# Side-chain preferences of a minibinder against a release factor methyltransferase

A binder to this site on peptide chain release factor N(5)-glutamine methyltransferase, from Pseudomonadota, faced a problem of mixed chemistry. The site combined a helical surface of alanine, glycine, leucine and valine with acidic, basic and amide groups. Covering nonpolar surface is generally favorable, whereas taking water away from a polar group is costly unless the group finds a new partner.

Target sequence: MTPDVLIPRADTETLVEWALELLPCNVETAVADLGTGSGAIALALAARRPTCRVTAVDASSDALAVAERNGGRLGLAVEWRLSDWFSALEGRRFALIVSNPPYIADGDCHLDALTHEPQRALTSGPDGLAAIRHIVASAASFLTAGGWLLIEHGYDQAEAVQALLGVAGFEHIAIRHDLGGQPRCSGGRCRD

Starting minibinder, 63 residues: GLREELARDARSRTRTFLSVMADERERARRAGESASFERRYRRALRGFREWLQADIERRLAAQ

The predicted pose of the binder on its target:
Amino acid sequence: MTPDVLIPRADTETLVEWALELLPCNVETAVADLGTGSGAIALALAARRPTCRVTAVDASSDALAVAERNGGRLGLAVEWRLSDWFSALEGRRFALIVSNPPYIADGDCHLDALTHEPQRALTSGPDGLAAIRHIVASAASFLTAGGWLLIEHGYDQAEAVQALLGVAGFEHIAIRHDLGGQPRCSGGRCRD
Amino acid sequence: GLREELARDARSRTRTFLSVMADERERARRAGESASFERRYRRALRGFREWLQADIERRLAAQ
Repeated sequence: MTPDVLIPRADTETLVEWALELLPCNVETAVADLGTGSGAIALALAARRPTCRVTAVDASSDALAVAERNGGRLGLAVEWRLSDWFSALEGRRFALIVSNPPYIADGDCHLDALTHEPQRALTSGPDGLAAIRHIVASAASFLTAGGWLLIEHGYDQAEAVQALLGVAGFEHIAIRHDLGGQPRCSGGRCRD
Repeated sequence: GLREELARDARSRTRTFLSVMADERERARRAGESASFERRYRRALRGFREWLQADIERRLAAQ
């Protein structure tokens, strides 16, 4: 077991630190981590805010198996669930939703090479925004009043994410920069 | 110079913001929600302009 599992990567650090600013230290608070991967974000939040009830989801059962193993080895309680974004969370509401969705490369060489599938709605518009658009459009239904959505994104995506948050009706939209000065995370507060 | 680079960058960011909004406007029109969209758009555009201005000032100060 290595401490690297508990330490966020440099670009993920911006998202985790912002989340910690929003989470009280001694109040039971429901938090969702969408697309948890190895569980790094979820486990960092559980470790730094033990009173939070963290629910972490991913569409990959292999990713969740790794994340569950990491959580078990560290003695950290996280609810791990197989879910396509919000699909397994219907009826739940969270004070904070965080996500570091994967960056989807749209290079013709690996998208066009062997794709025979019907054209998916996820490929409309700029690549890398399909996941973010879905999350932003759906998140208000899964947030408590005044709850926050935080999304990590590429340095060149801040303006697109701002537009999406604005259209969805989020307020107090803000952007955080990484240590290199690049826009890295955007967030908004759910209206009452 | 730096001011010219920031101006080009601001135009590029504005085009991206407006491109996303054009897609969302069309979705709202097809759903019969144009009035609601236009209210949210005006609010979002104001916030974007404020952010863009602050970002330019931050980058000038970081010289």

Every structure and every gain, loss or tie described here was computed, not measured.

## 1. R27I/W51R

This mutant replaced binder Arg27, which lay on helix 1 near the like charge of target Arg133, and binder Trp51, which rested against target Ala158, Gln162 and Ile175 from helix 2. It scored far below the starting design. No reliable binding arrangement emerged, and the loss could not be assigned to either edit alone.

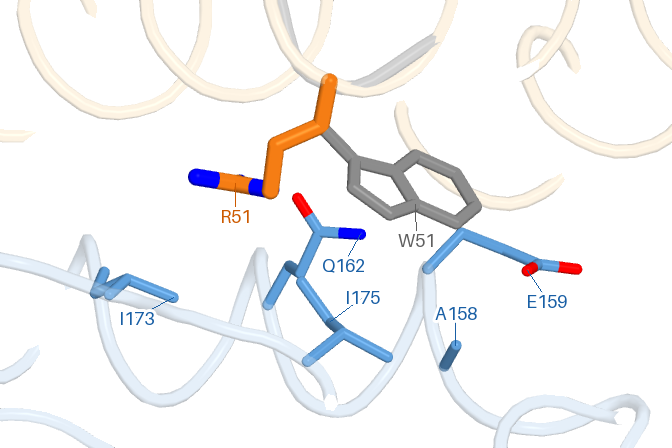
W51R beside target Ala158, Gln162 and Ile175, with the old side chain gray, the new one orange and target residues blue. Each close-up shows one of several predicted models, with close polar atoms joined by dashes; only those that persist from model to model count as bonds in the text.

## 2. R13G/R40M

Binder Arg13, on helix 1, formed a salt bridge with target Glu159, while binder Arg40, on helix 2, lay against target Val167 and hydrogen-bonded to its backbone. Replacing both greatly reduced predicted binding. The mutant could not be placed with confidence. Neither new side chain could supply those polar bonds, and glycine may also have loosened the helix, but the effects were not separated.

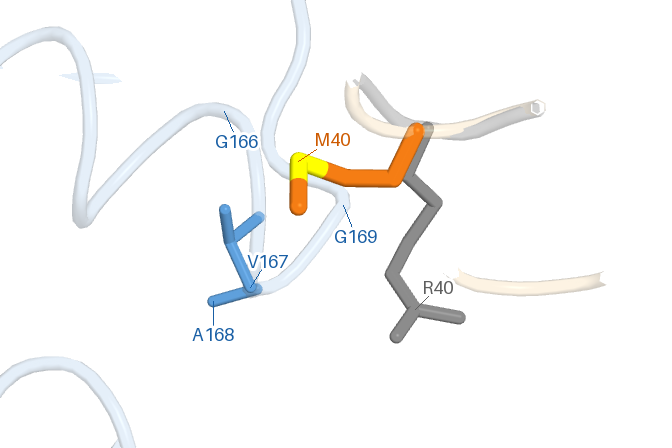
R40M with target Gly166, Val167, Ala168 and Gly169.

## 3. F17E

Phe17, on binder helix 1, covered target Ala163. With glutamate there, the mutant ranked far worse than the start. Its position on the target was uncertain, probably because a charged group made a poor cover for alanine's methyl group.

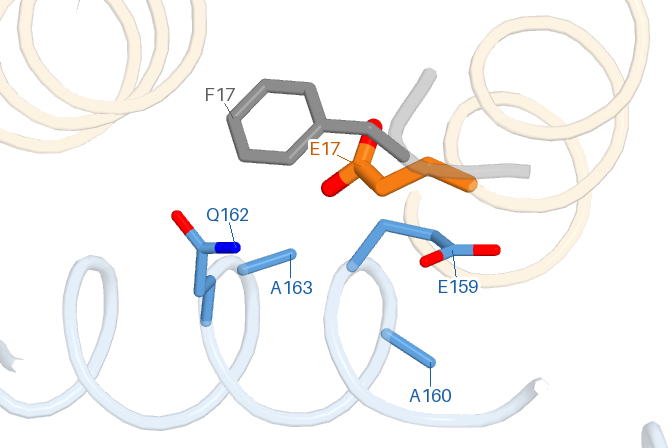
F17E with target Glu159, Ala160, Gln162 and Ala163.

## 4. D23E

This edit lengthened Asp23, a residue of binder helix 1 with no consistent target contact. Predicted binding improved, and the mutant became the best design so far. Glu23 formed a salt bridge with target Arg133, and binder Arg58 gained a hydrogen bond to the backbone of target Gly181. The extra methylene group may have helped the acid reach its partner, at least in this version of the binder.

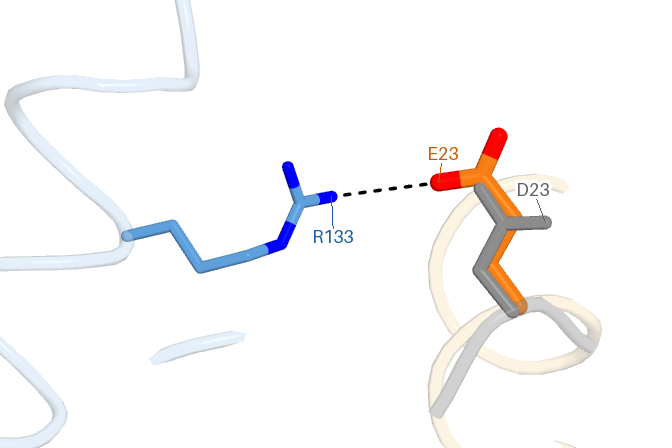
D23E with target Arg133.

## 5. W51R

Arginine replaced binder Trp51, whose rings now lay against target Ala158, Gln162, Ile175 and Pro183. The mutant scored far above the best design so far, and W51R was carried forward with D23E.

Arg51 hydrogen-bonded to target Gln162 and leaned on target Ile173. Binder Thr16 and Ala44 gained contacts with target Ala160 and Val167, respectively, while some others lapsed, including that of binder Glu24 with target Val167. A long side chain with a hydrogen-bonding tip apparently suited this partly polar patch better than a bulky ring. The same edit had been part of mutant 1, which suggested that the loss there came from R27I or from the absence of Glu23.

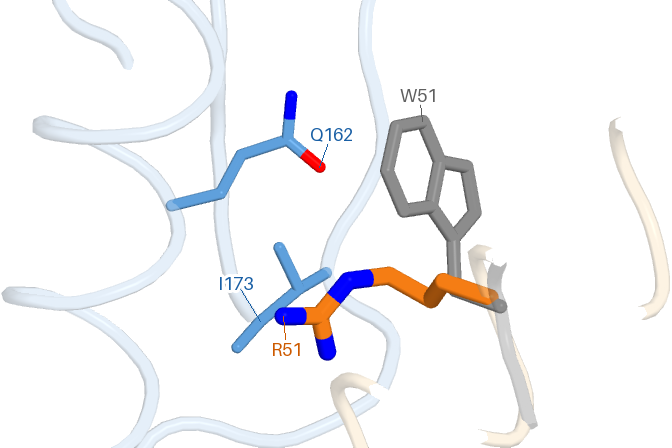
W51R with target Gln162 and Ile173.

## 6. R51K

Binder Arg51, the partner of target Gln162 and Ile173, was changed to lysine. Predicted binding was sharply reduced. Lys51 made a salt bridge with target Glu159 in place of both earlier contacts. Positive charge alone thus seemed insufficient, and arginine's reach and broad guanidinium group were the likelier assets.

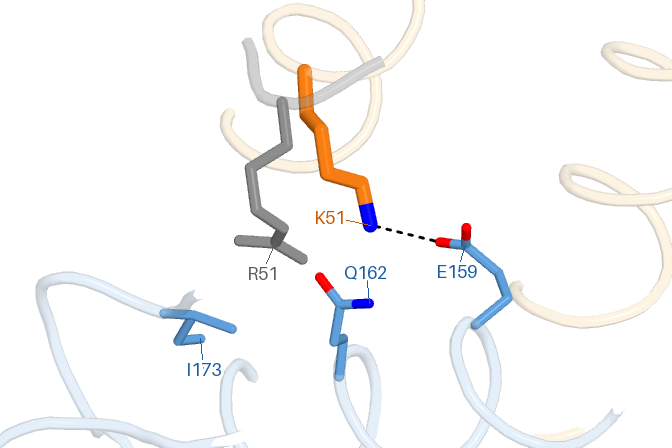
R51K with target Glu159, Gln162 and Ile173.

## 7. F37Y

This edit added a hydroxyl to Phe37, on binder helix 2, where the ring met target Val167. The mutant ranked far worse. Tyr37 only grazed the valine, although binder Glu24 regained contact with it. The polar hydroxyl may have been hard to accommodate without drawing the ring away from this nonpolar spot.

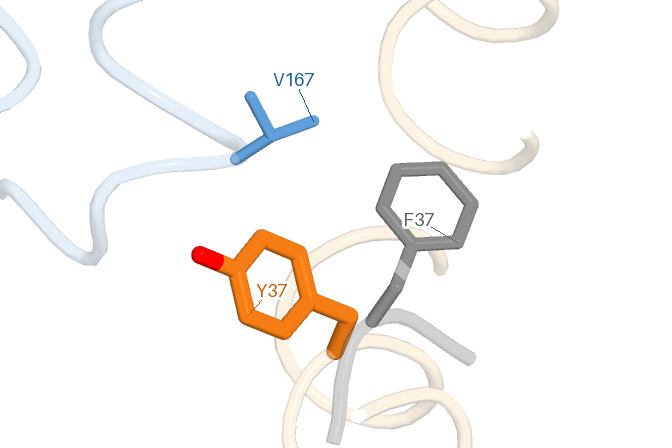
F37Y with target Val167.

## 8. F17K

Lysine took the place of binder Phe17 over target Ala163. The result scored far below the best design so far, and no dependable complex was predicted. Since both charges had now fared badly here, the position probably needed a nonpolar side chain.

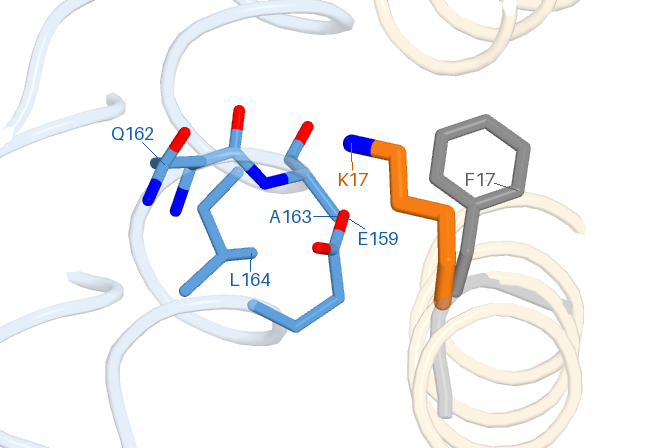
F17K with target Glu159, Gln162, Ala163 and Leu164.

## 9. E23D

Binder Glu23, by now only lightly in contact with target Arg133, was returned to aspartate. Predicted binding was essentially unchanged, and Glu23 stayed. Asp23 sat near the like charge of target Asp127 at no evident cost. The advantage of glutamate in mutant 4 seemed to depend on context, perhaps fading once Arg51 was present.

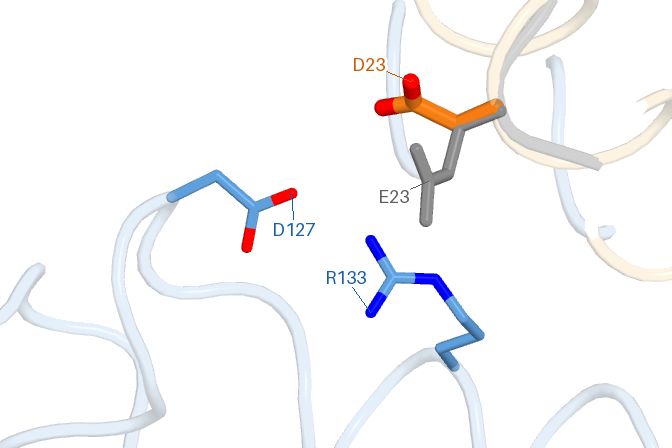
E23D with target Asp127 and Arg133.

## 10. F48R

Phe48, on binder helix 2, lay against target Glu159. Exchanging it for arginine reduced predicted binding by a wide margin. Arg48 still touched the glutamate but formed no salt bridge, the binder shifted, and its Ala44 lost contact with target Val167. The ring may have helped seat the helices in a way that a flexible, charged chain could not.

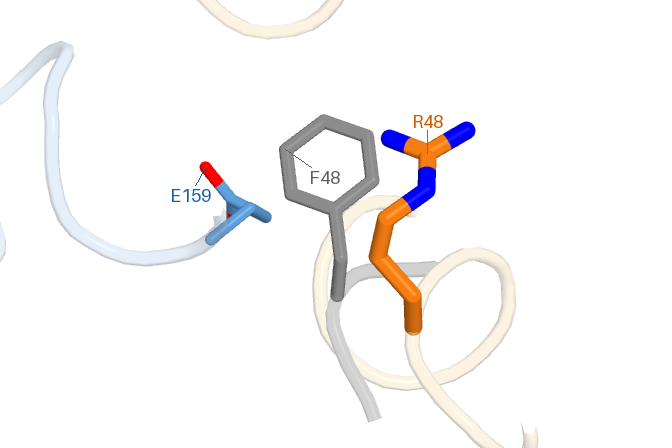
F48R with target Glu159.

## 11. M21A/Y41F

These edits shortened Met21, which reached from binder helix 1 to target Ala163 and Val167, and removed the hydroxyl of Tyr41, which skimmed that valine from binder helix 2. The mutant ranked about level with the best design so far and was not kept. Both new residues only brushed target Val167, while binder Glu24 gained contact with it and binder Arg40 with target Ala168. Methionine's bulk therefore looked dispensable, although Phe41 or the new contacts could have offset a loss.

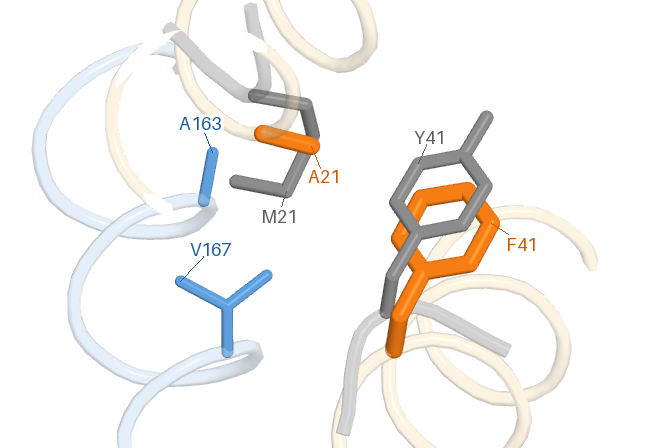
M21A/Y41F with target Ala163 and Val167.

## 12. R11E/L18D

Acidic residues replaced Arg11 and Leu18 on binder helix 1, neither of which had lasting contact with the target. The mutant ranked better, and both edits were carried forward. The new side chains did not engage the target either, so contacts did not explain the gain. A lower net positive charge on this arginine-rich binder was one possible cause, and neither edit could be credited alone.

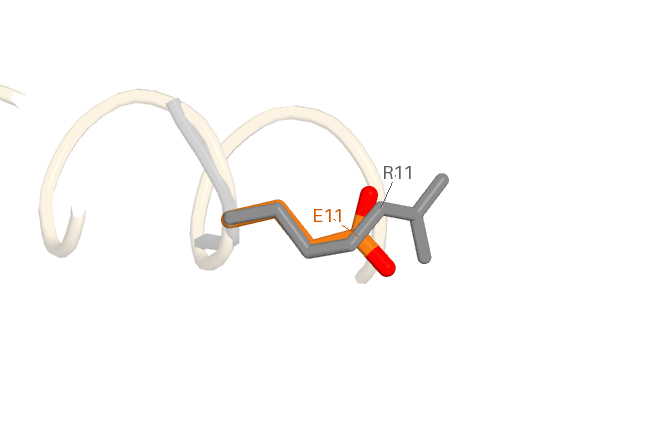
R11E, with no target residue near enough to be drawn.

## 13. R40V/R51E

This mutant changed binder Arg40, hydrogen-bonded to the backbone of target Val167, and binder Arg51, which engaged target Gln162 and Ile173. It scored far below the best design so far and had no well-defined placement. Valine's side chain could not donate a hydrogen bond, and glutamate reversed the charge near target Glu159. Either edit, or both, could have been responsible.

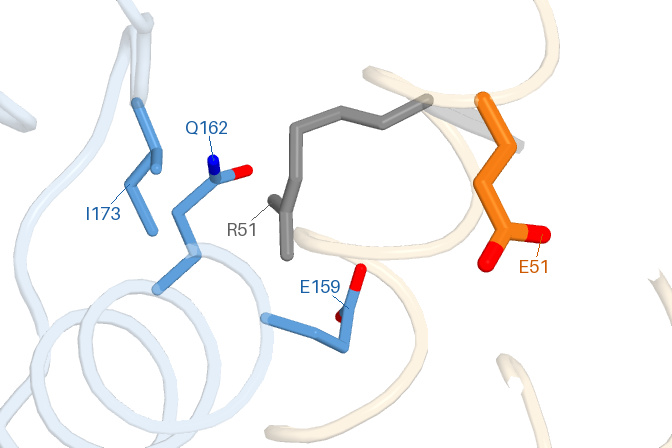
R51E with target Glu159, Gln162 and Ile173.

## 14. R13S

Serine replaced binder Arg13, which ran alongside target Glu159 and paired with its charge. Predicted binding was reduced. Ser13 hydrogen-bonded to the same glutamate, but the salt bridge was gone, as was the contact that binder Phe48 had made with it. A short neutral donor appeared to be only a partial substitute for arginine.

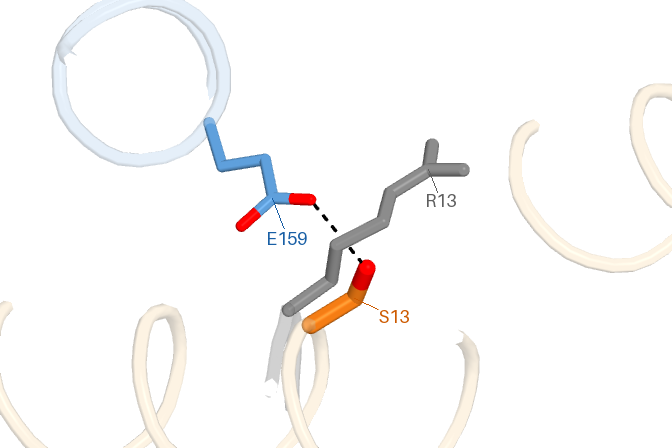
R13S with target Glu159.

## 15. A44I

Ala44, on binder helix 2, sat against target Gly166 and Val167. When it was enlarged to isoleucine, the mutant ranked far worse. Ile44 kept both contacts and binder Glu24 reached target Val167, but binder Phe37 lost that valine and binder Arg27 no longer rested on target Arg133. The branched side chain probably crowded a close fit and displaced other contacts.

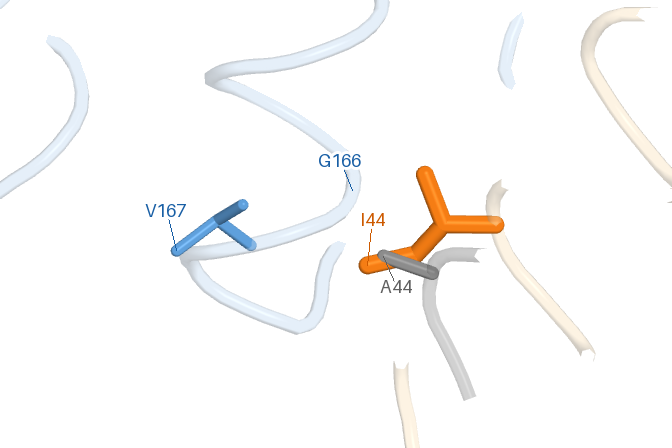
A44I with target Gly166 and Val167.

## 16. T14L

Leucine was substituted for Thr14, on binder helix 1, which had no regular partner on the target. The mutant scored below the best design so far. Leu14 found no partner either. Binder Phe48 gained contact with target Gln162, while binder Thr16 and Ala44 lost target Ala160 and Val167, respectively. The effect was presumably indirect, and its cause remained unclear.

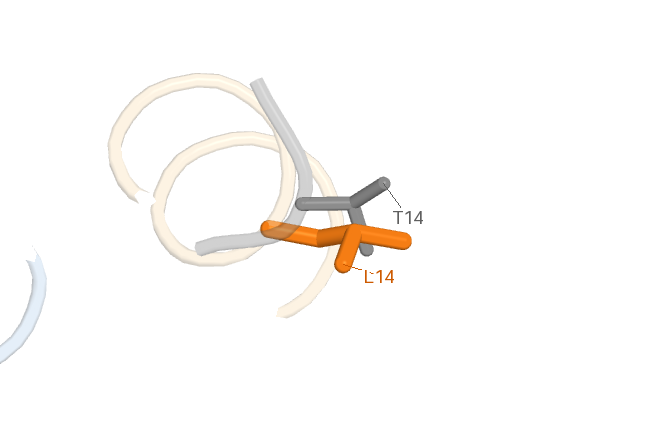
T14L, with no target residue near enough to be drawn.

## The best design and what the target favored

The best design overall was mutant 12, which carried R11E/L18D/D23E/W51R. It ranked far better than the start, and its interface was predicted with confidence.

Final sequence: GLREELARDAESRTRTFDSVMAEERERARRAGESASFERRYRRALRGFRERLQADIERRLAAQ

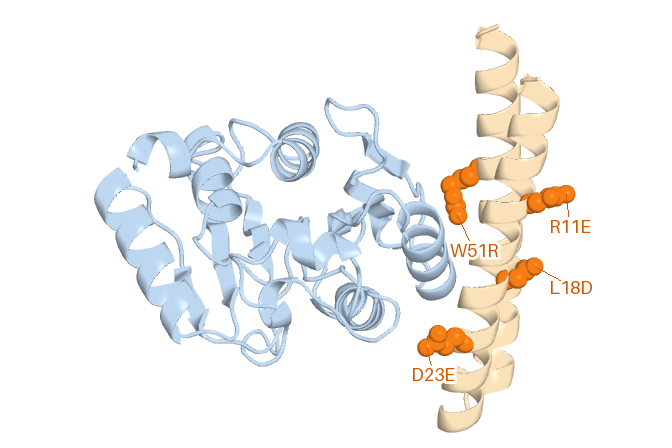
The whole final complex, with the target pale blue, the binder pale orange and side chains that differ from the start as orange spheres.

The predictions favored a close nonpolar fit along the target helix. This meant phenylalanine at binder positions 17, 37 and 48, against target Ala163, Val167 and Glu159, respectively, and a small residue at binder position 44, opposite target Gly166. Binder Thr16, Val20 and Glu24 also lined the interface but were never varied.

Around that core, the predictions favored long polar side chains, most clearly binder Arg51 for target Gln162 and Ile173, and binder Arg13 for target Glu159. Binder Arg27 and Arg40 seemed worth keeping, though they were changed only in pairs with other edits. Either acid served at binder position 23 once Arg51 was present, and acids at positions 11 and 18, outside the interface, were favored together.

The edits to avoid, according to the predictions, were charge at binder position 17, arginine at 48, a hydroxyl on the ring at 37, bulk at 44, leucine at 14, a short side chain at 13, and lysine or tryptophan in place of arginine at 51.